Design review of an antibody Fv against Pseudomonas acyl carrier protein

The binder covers a mostly helical, strongly acidic face of an acyl carrier protein from Pseudomonas. Glutamates and aspartates line the helices and adjoining loops, interspersed with a few basic and nonpolar side chains.

Target sequence: MPARNSIDSSSKESMRAAIEIKVREVVSEVSGEDVRKVRLDSSLVSLDCEDNVEEIADAIQDEFDLDQIDDDVVEGWRTVGDICRYVLKYP

Starting Fv, heavy chain (HC) and light chain (LC): VH: EVKLVESGGGLVQPGGSLTLSCATSGFTFNKGPMYWVRQTPEKRLEWVAYIYYGSDSAYYSDAVKGRFTISRDNAKNTLFLQMSRLKSEDTAVYYCARRDTRVLDYWGQGTSVTVSS VL: DVVMTQTPLSLPVSLGDQASISCRSSQSLQIGGLPASLHWYLQKPGQSPKLLIYKASKRFSGVPDRFSGSGSGTDFTLKISRVEAEDLGVYFCSQSLFLYPFTFGGGTKLEIK

Co-folded model of the target and the binder:
Amino acid sequence: MPARNSIDSSSKESMRAAIEIKVREVVSEVSGEDVRKVRLDSSLVSLDCEDNVEEIADAIQDEFDLDQIDDDVVEGWRTVGDICRYVLKYP
Amino acid sequence: EVKLVESGGGLVQPGGSLTLSCATSGFTFNKGPMYWVRQTPEKRLEWVAYIYYGSDSAYYSDAVKGRFTISRDNAKNTLFLQMSRLKSEDTAVYYCARRDTRVLDYWGQGTSVTVSS
Amino acid sequence: DVVMTQTPLSLPVSLGDQASISCRSSQSLQIGGLPASLHWYLQKPGQSPKLLIYKASKRFSGVPDRFSGSGSGTDFTLKISRVEAEDLGVYFCSQSLFLYPFTFGGGTKLEIK
Repeated sequence: MPARNSIDSSSKESMRAAIEIKVREVVSEVSGEDVRKVRLDSSLVSLDCEDNVEEIADAIQDEFDLDQIDDDVVEGWRTVGDICRYVLKYP
Repeated sequence: EVKLVESGGGLVQPGGSLTLSCATSGFTFNKGPMYWVRQTPEKRLEWVAYIYYGSDSAYYSDAVKGRFTISRDNAKNTLFLQMSRLKSEDTAVYYCARRDTRVLDYWGQGTSVTVSS
Repeated sequence: DVVMTQTPLSLPVSLGDQASISCRSSQSLQIGGLPASLHWYLQKPGQSPKLLIYKASKRFSGVPDRFSGSGSGTDFTLKISRVEAEDLGVYFCSQSLFLYPFTFGGGTKLEIK
């Protein structure tokens, strides 16, 4: 087995899963929903978060130590998964 | 000014019950999870319970599971801990704490519970 | 649960000394390159714990710059560059890797020699 490729692939998958958990926890805190009900495909509207999207963005910046997220990026978020994809691609 | 004030502690016999209250002000209570943390006579800090602010979902340490119930009244900005079947090891100062960004940034002054024959 | 181990249990000092307190966790408090979920509290005599340092190195509002935190992974340090009388009390480290359970170190008592 090529250990180098396994380790790299496993490390990326572990980090992705952990980031997804932390993003779901942030959305759970803002929405008040139990984190087990907050899925990647959950709509921010259905979680009653459309008026709180700036609060989500602030919490994500604090959780992951990110620079301020551009307003047009935040306004484009529709699902929890959109937020996760942003964090995973963050430069 | 963020304020958290616990009350309802006291002396109780083993097997007894108490309900603790935590009155809050100076922040938006219905936005964050709330915690109970206790400090034993040996000064060790232990998490007790956690509740989501927008649901009835609650989580408990193994030491209190099945005996304690955390609840909240968002209209009155008040957190509760109903304790039953109390044991001597439940003797502690009980703090409520708010959470912001994964950290317990403000704690109340605490209320003392002594479980003794 | 993540076990948090503090050393020393007691740290006698003279005012003006530098103080250093260690905290170790039974598992990493970092996920990838994200900030460590390690925090420091001070409990002064007769008071509740107060947040000093969060995410290993960030000072909470109003905390003097003589307090600094460092470390990564499983090993963390709180330093006080010049101890003042108001710094006396018990210091706790805490981890919040996930929403629950939060766990705490056993405490380090900073006291006058």

Numbering is sequential along each chain and follows no antibody scheme. Binder residues carry HC or LC, and residues without a chain label belong to the target. At the start, CDR-H2 lies along the target from Glu29 to Arg36, CDR-H3 offers arginines to Glu25, Glu29 and Glu63, and the LC loops cover the helix around Lys22 and the stretch from Asp62 to Asp65.

Every structure here, and every gain, loss or neutral result, is computed rather than measured. Each candidate is made from, and compared with, the working design, meaning the best design so far.

1. LC Leu99Ile, in CDR-L3, leaves the modelled interface about as good as before. Both isomers rest against Glu25, and the isoleucine variant adds a backbone hydrogen bond to it. Elsewhere, LC Pro35 reaches Phe64, while HC Tyr53 stops packing against Val30 and HC Thr101 against Asp62. These changes appear to cancel, and the starting Fv remains the working design.

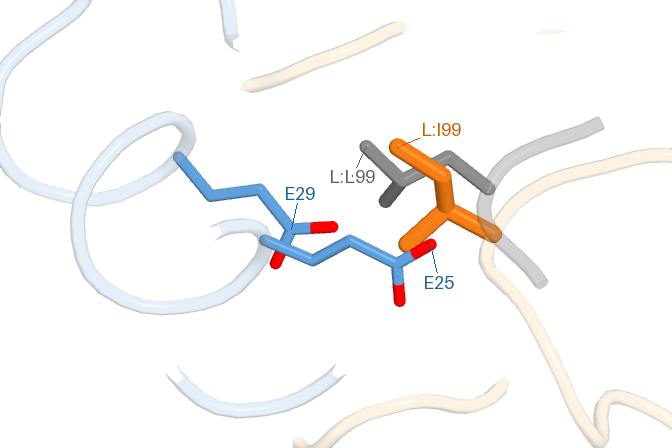
LC Leu99Ile beside target Glu25 and Glu29, with the old side chain in gray, the new one in orange and target residues in blue. Each close-up shows one of several predicted models, with close polar atoms joined by dashes; the description keeps to bonds found in a majority of the models.

2. HC Thr101Asn in CDR-H3, together with LC Ile31Leu and LC Leu34Phe in CDR-L1, gives a large predicted gain. Where LC Leu34 meets only Phe64, the phenylalanine spreads across Ile19, Phe64, Leu66 and Val87. LC Leu31 keeps the isoleucine's contacts with Ala18 and Lys22 and adds Ile19. HC Asn101 only grazes Asp62, which the threonine packs against, and HC Tyr59 loses its packing with Arg36. Fuller burial of a nonpolar patch is the likeliest explanation, although no single replacement can take the credit. All three are carried forward.

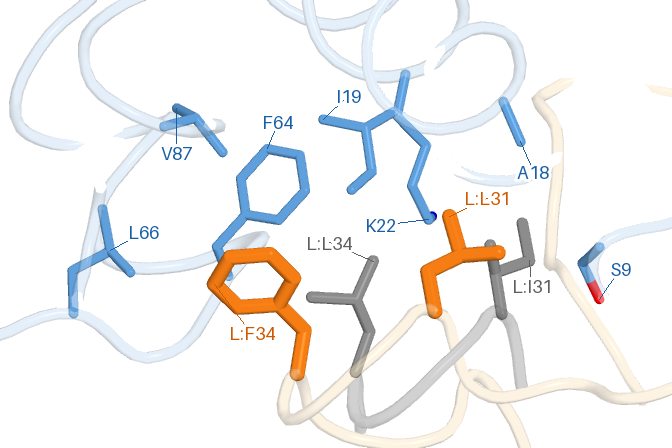
LC Leu34Phe and LC Ile31Leu among target Ala18, Ile19, Lys22, Phe64, Leu66 and Val87.

3. With LC Pro35Met, in CDR-L1, the modelled interface deteriorates sharply. The proline lies against Phe64 and Asp65, whereas methionine hardly reaches Asp65 and leaves Phe64 altogether. A long, flexible side chain may settle poorly on this part of the surface. The replacement is dropped.

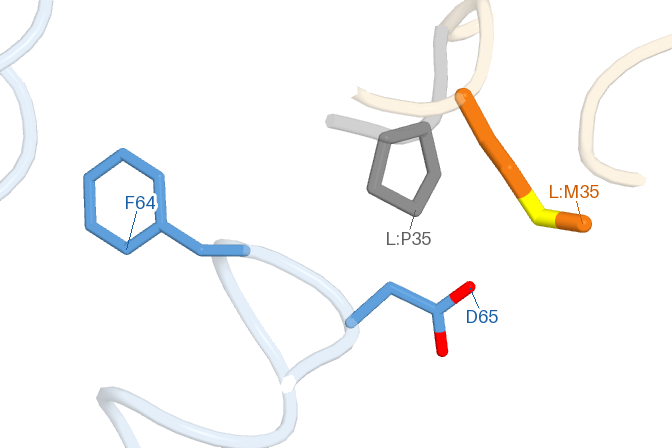
LC Pro35Met next to target Phe64 and Asp65.

4. LC Ser96Trp, in CDR-L3, is expected to hurt badly. The serine has no steady contact with the target, and the tryptophan variant cannot be placed on it reliably. A bulky indole might crowd the neighbouring loops, but there are no contacts to confirm this. Serine stays.

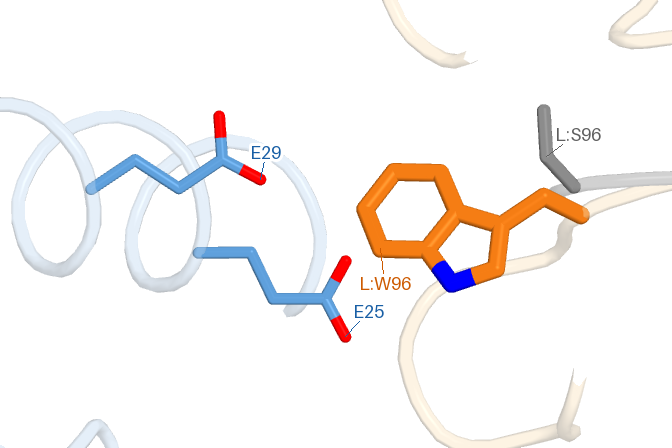
LC Ser96Trp laid onto the earlier design's pose, with target Glu25 and Glu29.

5. LC Leu99His, in CDR-L3, makes no appreciable predicted difference. The pose shifts, yet histidine, like leucine in the working design, sits against Glu25 and Glu29 and makes a backbone hydrogen bond to Glu25. Since isoleucine is also neutral, this position seems to depend little on the exact side chain. The working design keeps leucine.

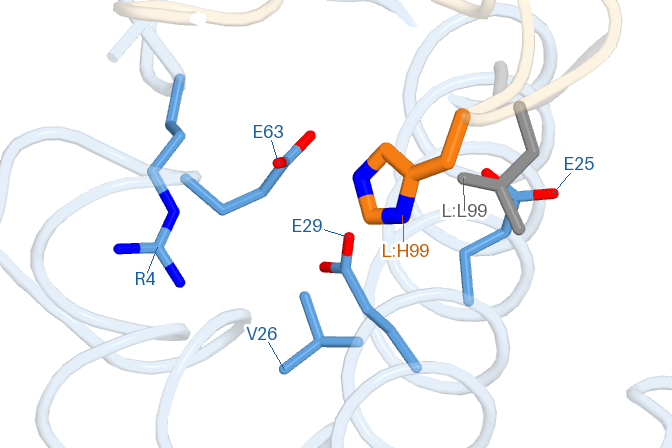
LC Leu99His with target Glu25, Val26, Glu29 and Glu63.

6. The candidate with HC Ser57Leu, in CDR-H2, is predicted to bind more tightly. Serine both touches Asp34 and hydrogen-bonds to it, while leucine keeps only the packing. Elsewhere, HC Tyr53 gains a hydrogen bond to Glu55 and LC Leu31 reaches Met15. An exposed hydrogen bond competes with water and may be cheap to give up, and the distant gains suggest that the Fv seats itself better overall. The leucine joins the working design.

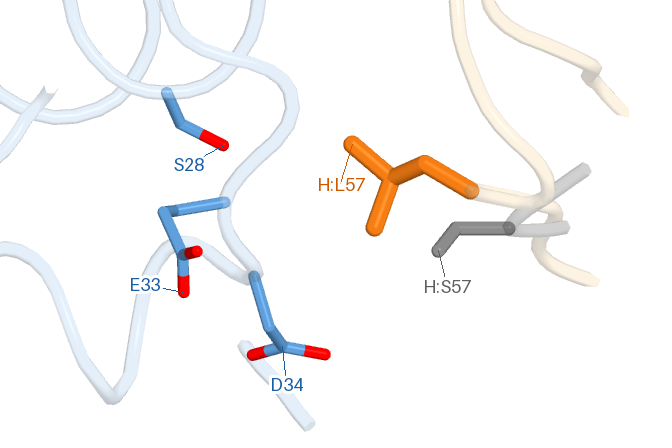
HC Ser57Leu near target Ser28, Glu33 and Asp34, with the old binder laid onto the new pose.

7. LC Pro35Leu, in CDR-L1, is expected to help. Proline and leucine both lie against Asp65, so the local contacts do not explain the result. The additions are in CDR-H2, where HC Ser55 meets Gly32 and hydrogen-bonds to its backbone, and HC Leu57 extends to Glu33. Branched leucine may hold the Asp65 contact that methionine nearly loses while letting the Fv settle differently. This replacement is carried forward.

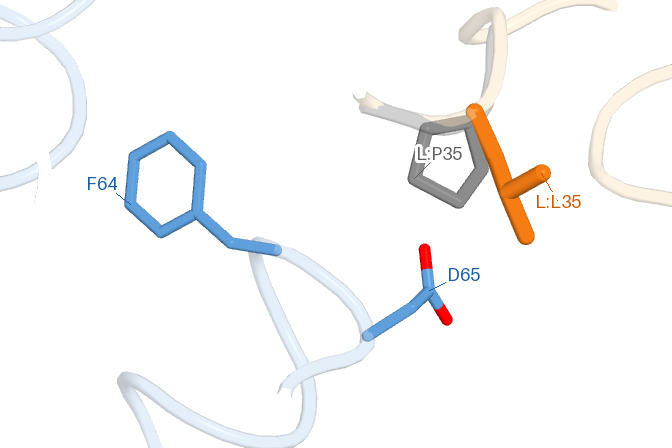
LC Pro35Leu next to target Phe64 and Asp65.

8. LC Leu35Phe, at the same CDR-L1 position, brings a large predicted loss. Leucine rests on Asp65, but with phenylalanine no dependable binding arrangement emerges. Taken with the methionine result, this suggests that being nonpolar is not enough here: proline and leucine fit, while a longer chain or an aromatic ring fits poorly. Leucine is retained.

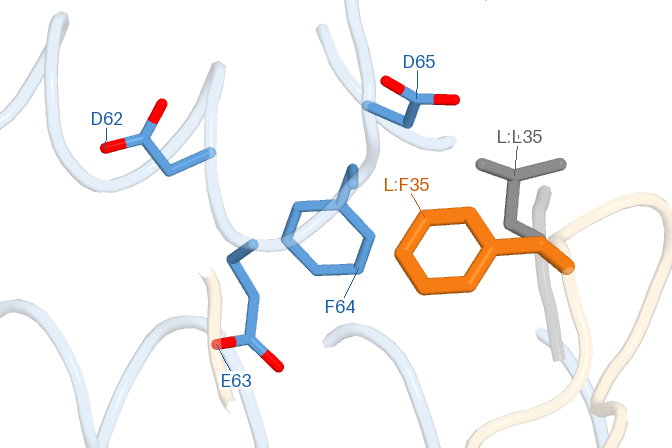
LC Leu35Phe with target Asp62, Glu63, Phe64 and Asp65.

9. Combining LC Ser28Asn and LC Ser37Arg in CDR-L1 with LC Leu97Phe in CDR-L3 gives a candidate predicted to bind far more weakly. In the working design, LC Ser28 has no lasting target contact, LC Ser37 brushes Lys22, and LC Leu97 makes a backbone hydrogen bond to that lysine. The variant's placement is too uncertain to yield contacts. Arginine could repel Lys22, or the added bulk could crowd it, but these effects cannot be separated. None of the three is kept.

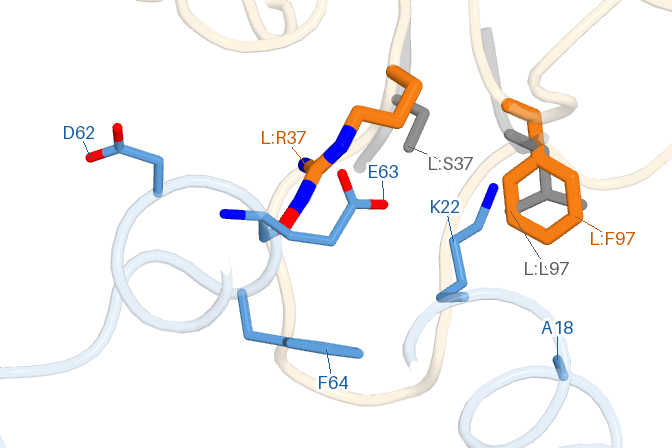
LC Ser37Arg and LC Leu97Phe with target Ala18, Lys22, Asp62, Glu63 and Phe64.

10. With HC Tyr53Asn in CDR-H2, HC Arg102Gln in CDR-H3 and LC Phe98Met in CDR-L3, the modelled interface deteriorates severely. Beforehand, HC Tyr53 lies on Glu29 and hydrogen-bonds to Glu55, HC Arg102 forms a salt bridge with Glu63, and LC Phe98 covers Ala18, Ile21, Lys22 and Glu25. Afterwards, the Fv has no well-defined position. Glutamine removes a positive charge close to Lys22 but cannot form the salt bridge, and both aromatic rings go at the same time. Any of these losses could be responsible, and the set is discarded.

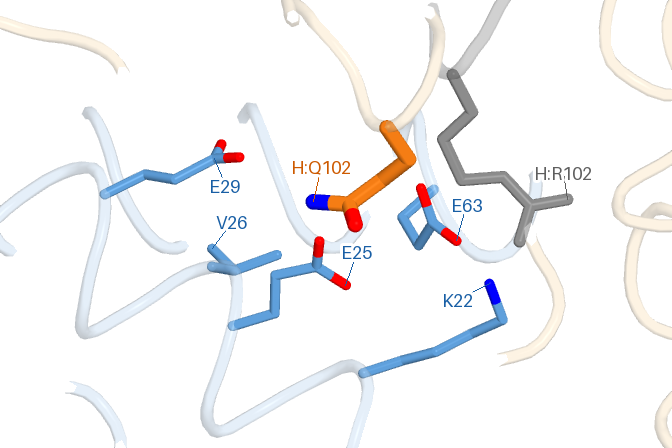
HC Arg102Gln among target Lys22, Glu25, Val26, Glu29 and Glu63.

11. LC Ser96Arg, in CDR-L3, produces a large predicted loss. The serine now lightly touches Lys22, and the arginine variant yields no trustworthy complex. Although an acidic surface might seem to invite a positive charge, arginine fares as tryptophan does. Limited room would account for both results, and serine remains.

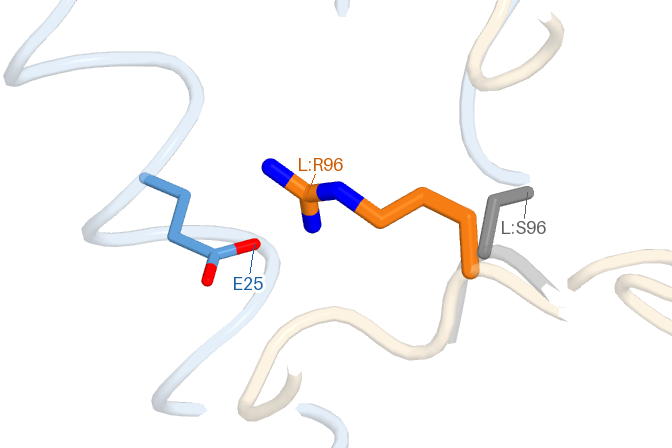
LC Ser96Arg laid onto the earlier design's pose, with target Glu25.

12. HC Tyr52Phe, in CDR-H2, is expected to hurt. The ring still meets Glu29 and Gly32, but the tyrosine's hydrogen bond and packing with Ser28 disappear. HC Tyr53 also loses its contacts with Glu29 and Glu55, and HC Ser55 its hydrogen bond to the Gly32 backbone. Because only a hydroxyl is removed, that group probably helps to position the whole loop. Tyrosine is kept.

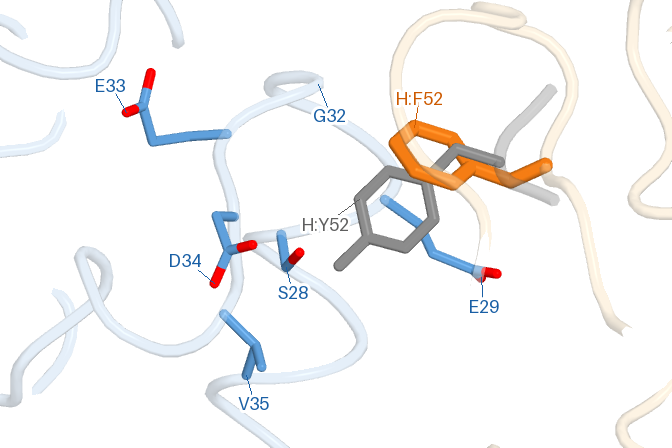
HC Tyr52Phe with target Ser28, Glu29 and Gly32 through Val35.

13. The HC Pro33Asn candidate, altered in CDR-H1, is predicted to bind much more weakly. Either residue only skims Glu29, and the changes show up in CDR-H2. HC Tyr53 trades Glu29 and Glu55 for packing against Gly32 and hydrogen bonds to the backbones of Val30 and Ser31, while HC Ser55 loses its bond to Gly32. The rigid proline may support the neighbouring loop's arrangement, and it stays.

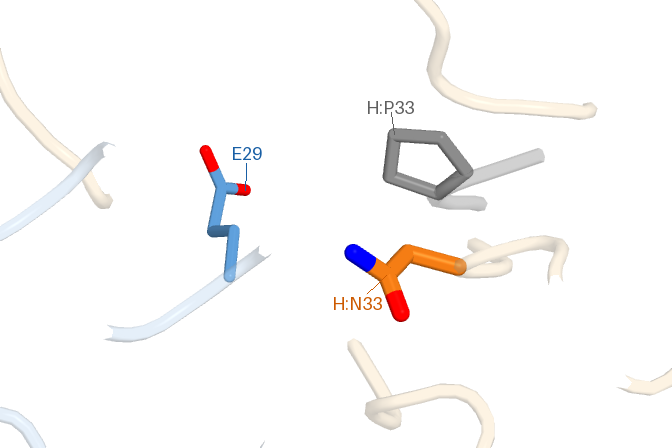
HC Pro33Asn beside target Glu29.

14. LC Gln27Pro, in CDR-L1, gives a predicted loss. Glutamine makes no consistent target contact, and proline has only a marginal one with Asp8. Across the interface, HC Tyr52 switches its hydrogen bonding from Ser28 to the backbones of Glu29 and Val30, and the bonds from HC Ser55 to Gly32 and HC Tyr59 to Asp34 vanish. Proline may reshape CDR-L1 and tilt the Fv, though the link is indirect. The working design is unchanged.

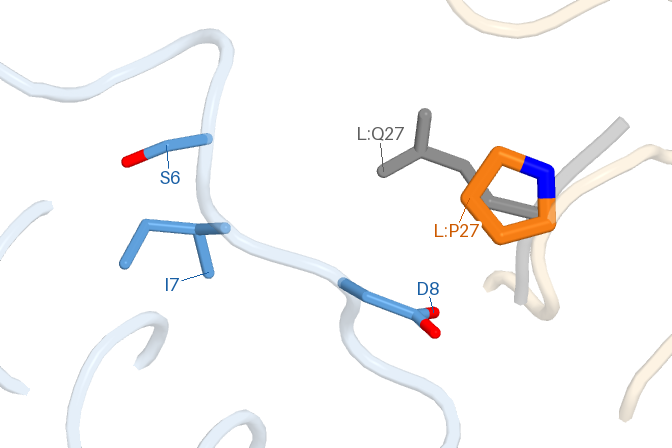
LC Gln27Pro near target Ser6, Ile7 and Asp8.

15. With LC Ser37Asp, in CDR-L1, the modelled interface deteriorates greatly. Aspartate turns the serine's faint contact with Lys22 into a salt bridge, but HC Tyr52 stops packing against Ser28 and Gly32, and HC Ser55 loses its hydrogen bond to Gly32. The new ion pair apparently cannot repay those losses or the cost of bringing a carboxylate to an acidic face. Serine is retained.

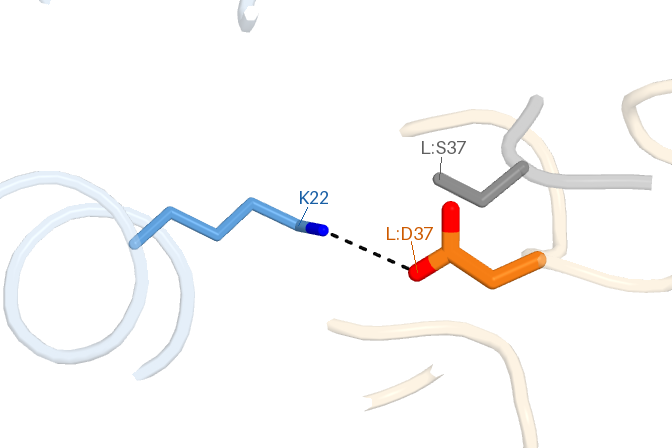
LC Ser37Asp beside target Lys22.

16. LC Phe98Ile, in CDR-L3, is expected to hurt severely. Phenylalanine spans Ala18, Ile21, Lys22 and Glu25 along one side of a helix, whereas the isoleucine variant finds no convincing position on the target. A shorter, branched side chain probably cannot cover the same surface. The earlier candidate with methionine here is consistent with that reading, but only this one isolates the position. Phenylalanine stays.

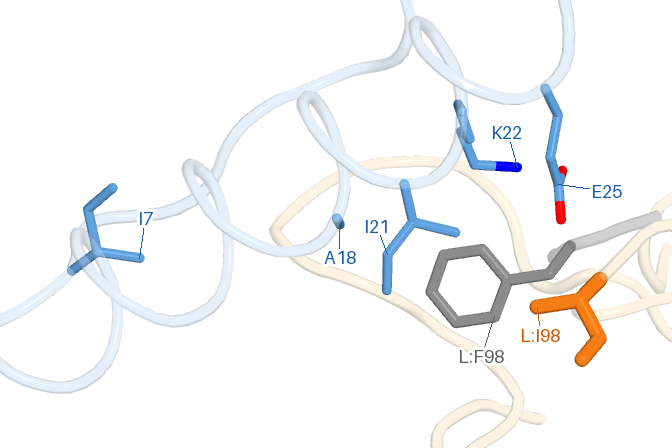
LC Phe98Ile with target Ile7, Ala18, Ile21, Lys22 and Glu25.

The best design overall is candidate 7, which carries HC Ser57Leu, HC Thr101Asn, LC Ile31Leu, LC Leu34Phe and LC Pro35Leu. It shows a large predicted gain over the starting Fv, and its interface is modelled with confidence.

Final design: VH: EVKLVESGGGLVQPGGSLTLSCATSGFTFNKGPMYWVRQTPEKRLEWVAYIYYGSDLAYYSDAVKGRFTISRDNAKNTLFLQMSRLKSEDTAVYYCARRDNRVLDYWGQGTSVTVSS VL: DVVMTQTPLSLPVSLGDQASISCRSSQSLQLGGFLASLHWYLQKPGQSPKLLIYKASKRFSGVPDRFSGSGSGTDFTLKISRVEAEDLGVYFCSQSLFLYPFTFGGGTKLEIK

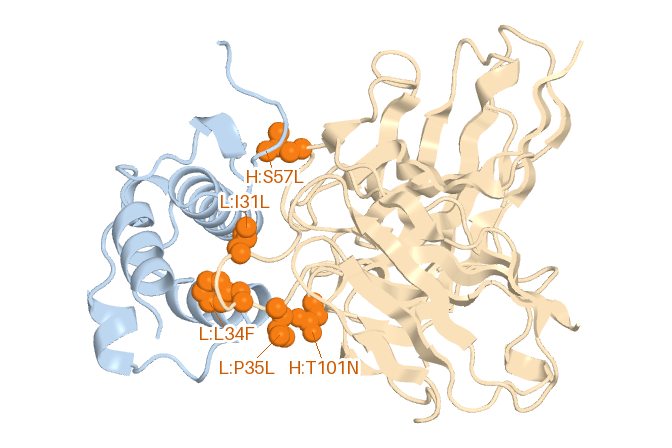
The whole final complex, with the target in pale blue, the binder in pale orange and the side chains that differ from the start as orange spheres.

On this target, the predictions favor nonpolar LC contacts combined with polar contacts to the surrounding acids. An aromatic ring at LC 98 suits the helix from Ala18 to Glu25. LC Leu31 and LC Phe34 cover the patch that includes Met15, Ile19, Phe64, Leu66, Val87 and Tyr90, though their benefit is seen only jointly with HC Asn101. Leucine is the preferred residue tried at LC 35, against Asp65, and at HC 57, against Glu33 and Asp34. LC 99 accepts leucine, isoleucine or histidine about equally.

On the polar side, the predictions favor tyrosine at HC 52 for its hydrogen bond to Ser28, with proline kept at HC 33. The final model also has hydrogen bonds from HC Tyr50, HC Tyr53, HC Ser55 and HC Tyr59. Its salt bridges join HC Lys31 to Glu55, HC Arg99 to Glu29, HC Arg102 to Glu63, and LC Lys55 and LC Lys58 to Asp65, although none is tested alone.

The predictions disfavor large side chains at LC 96, methionine or phenylalanine at LC 35, isoleucine at LC 98, proline at LC 27 and aspartate at LC 37, despite its salt bridge. Above all, they favor designs that cover the nonpolar patch while keeping CDR-H2 seated along the target from Ser28 to Asp34.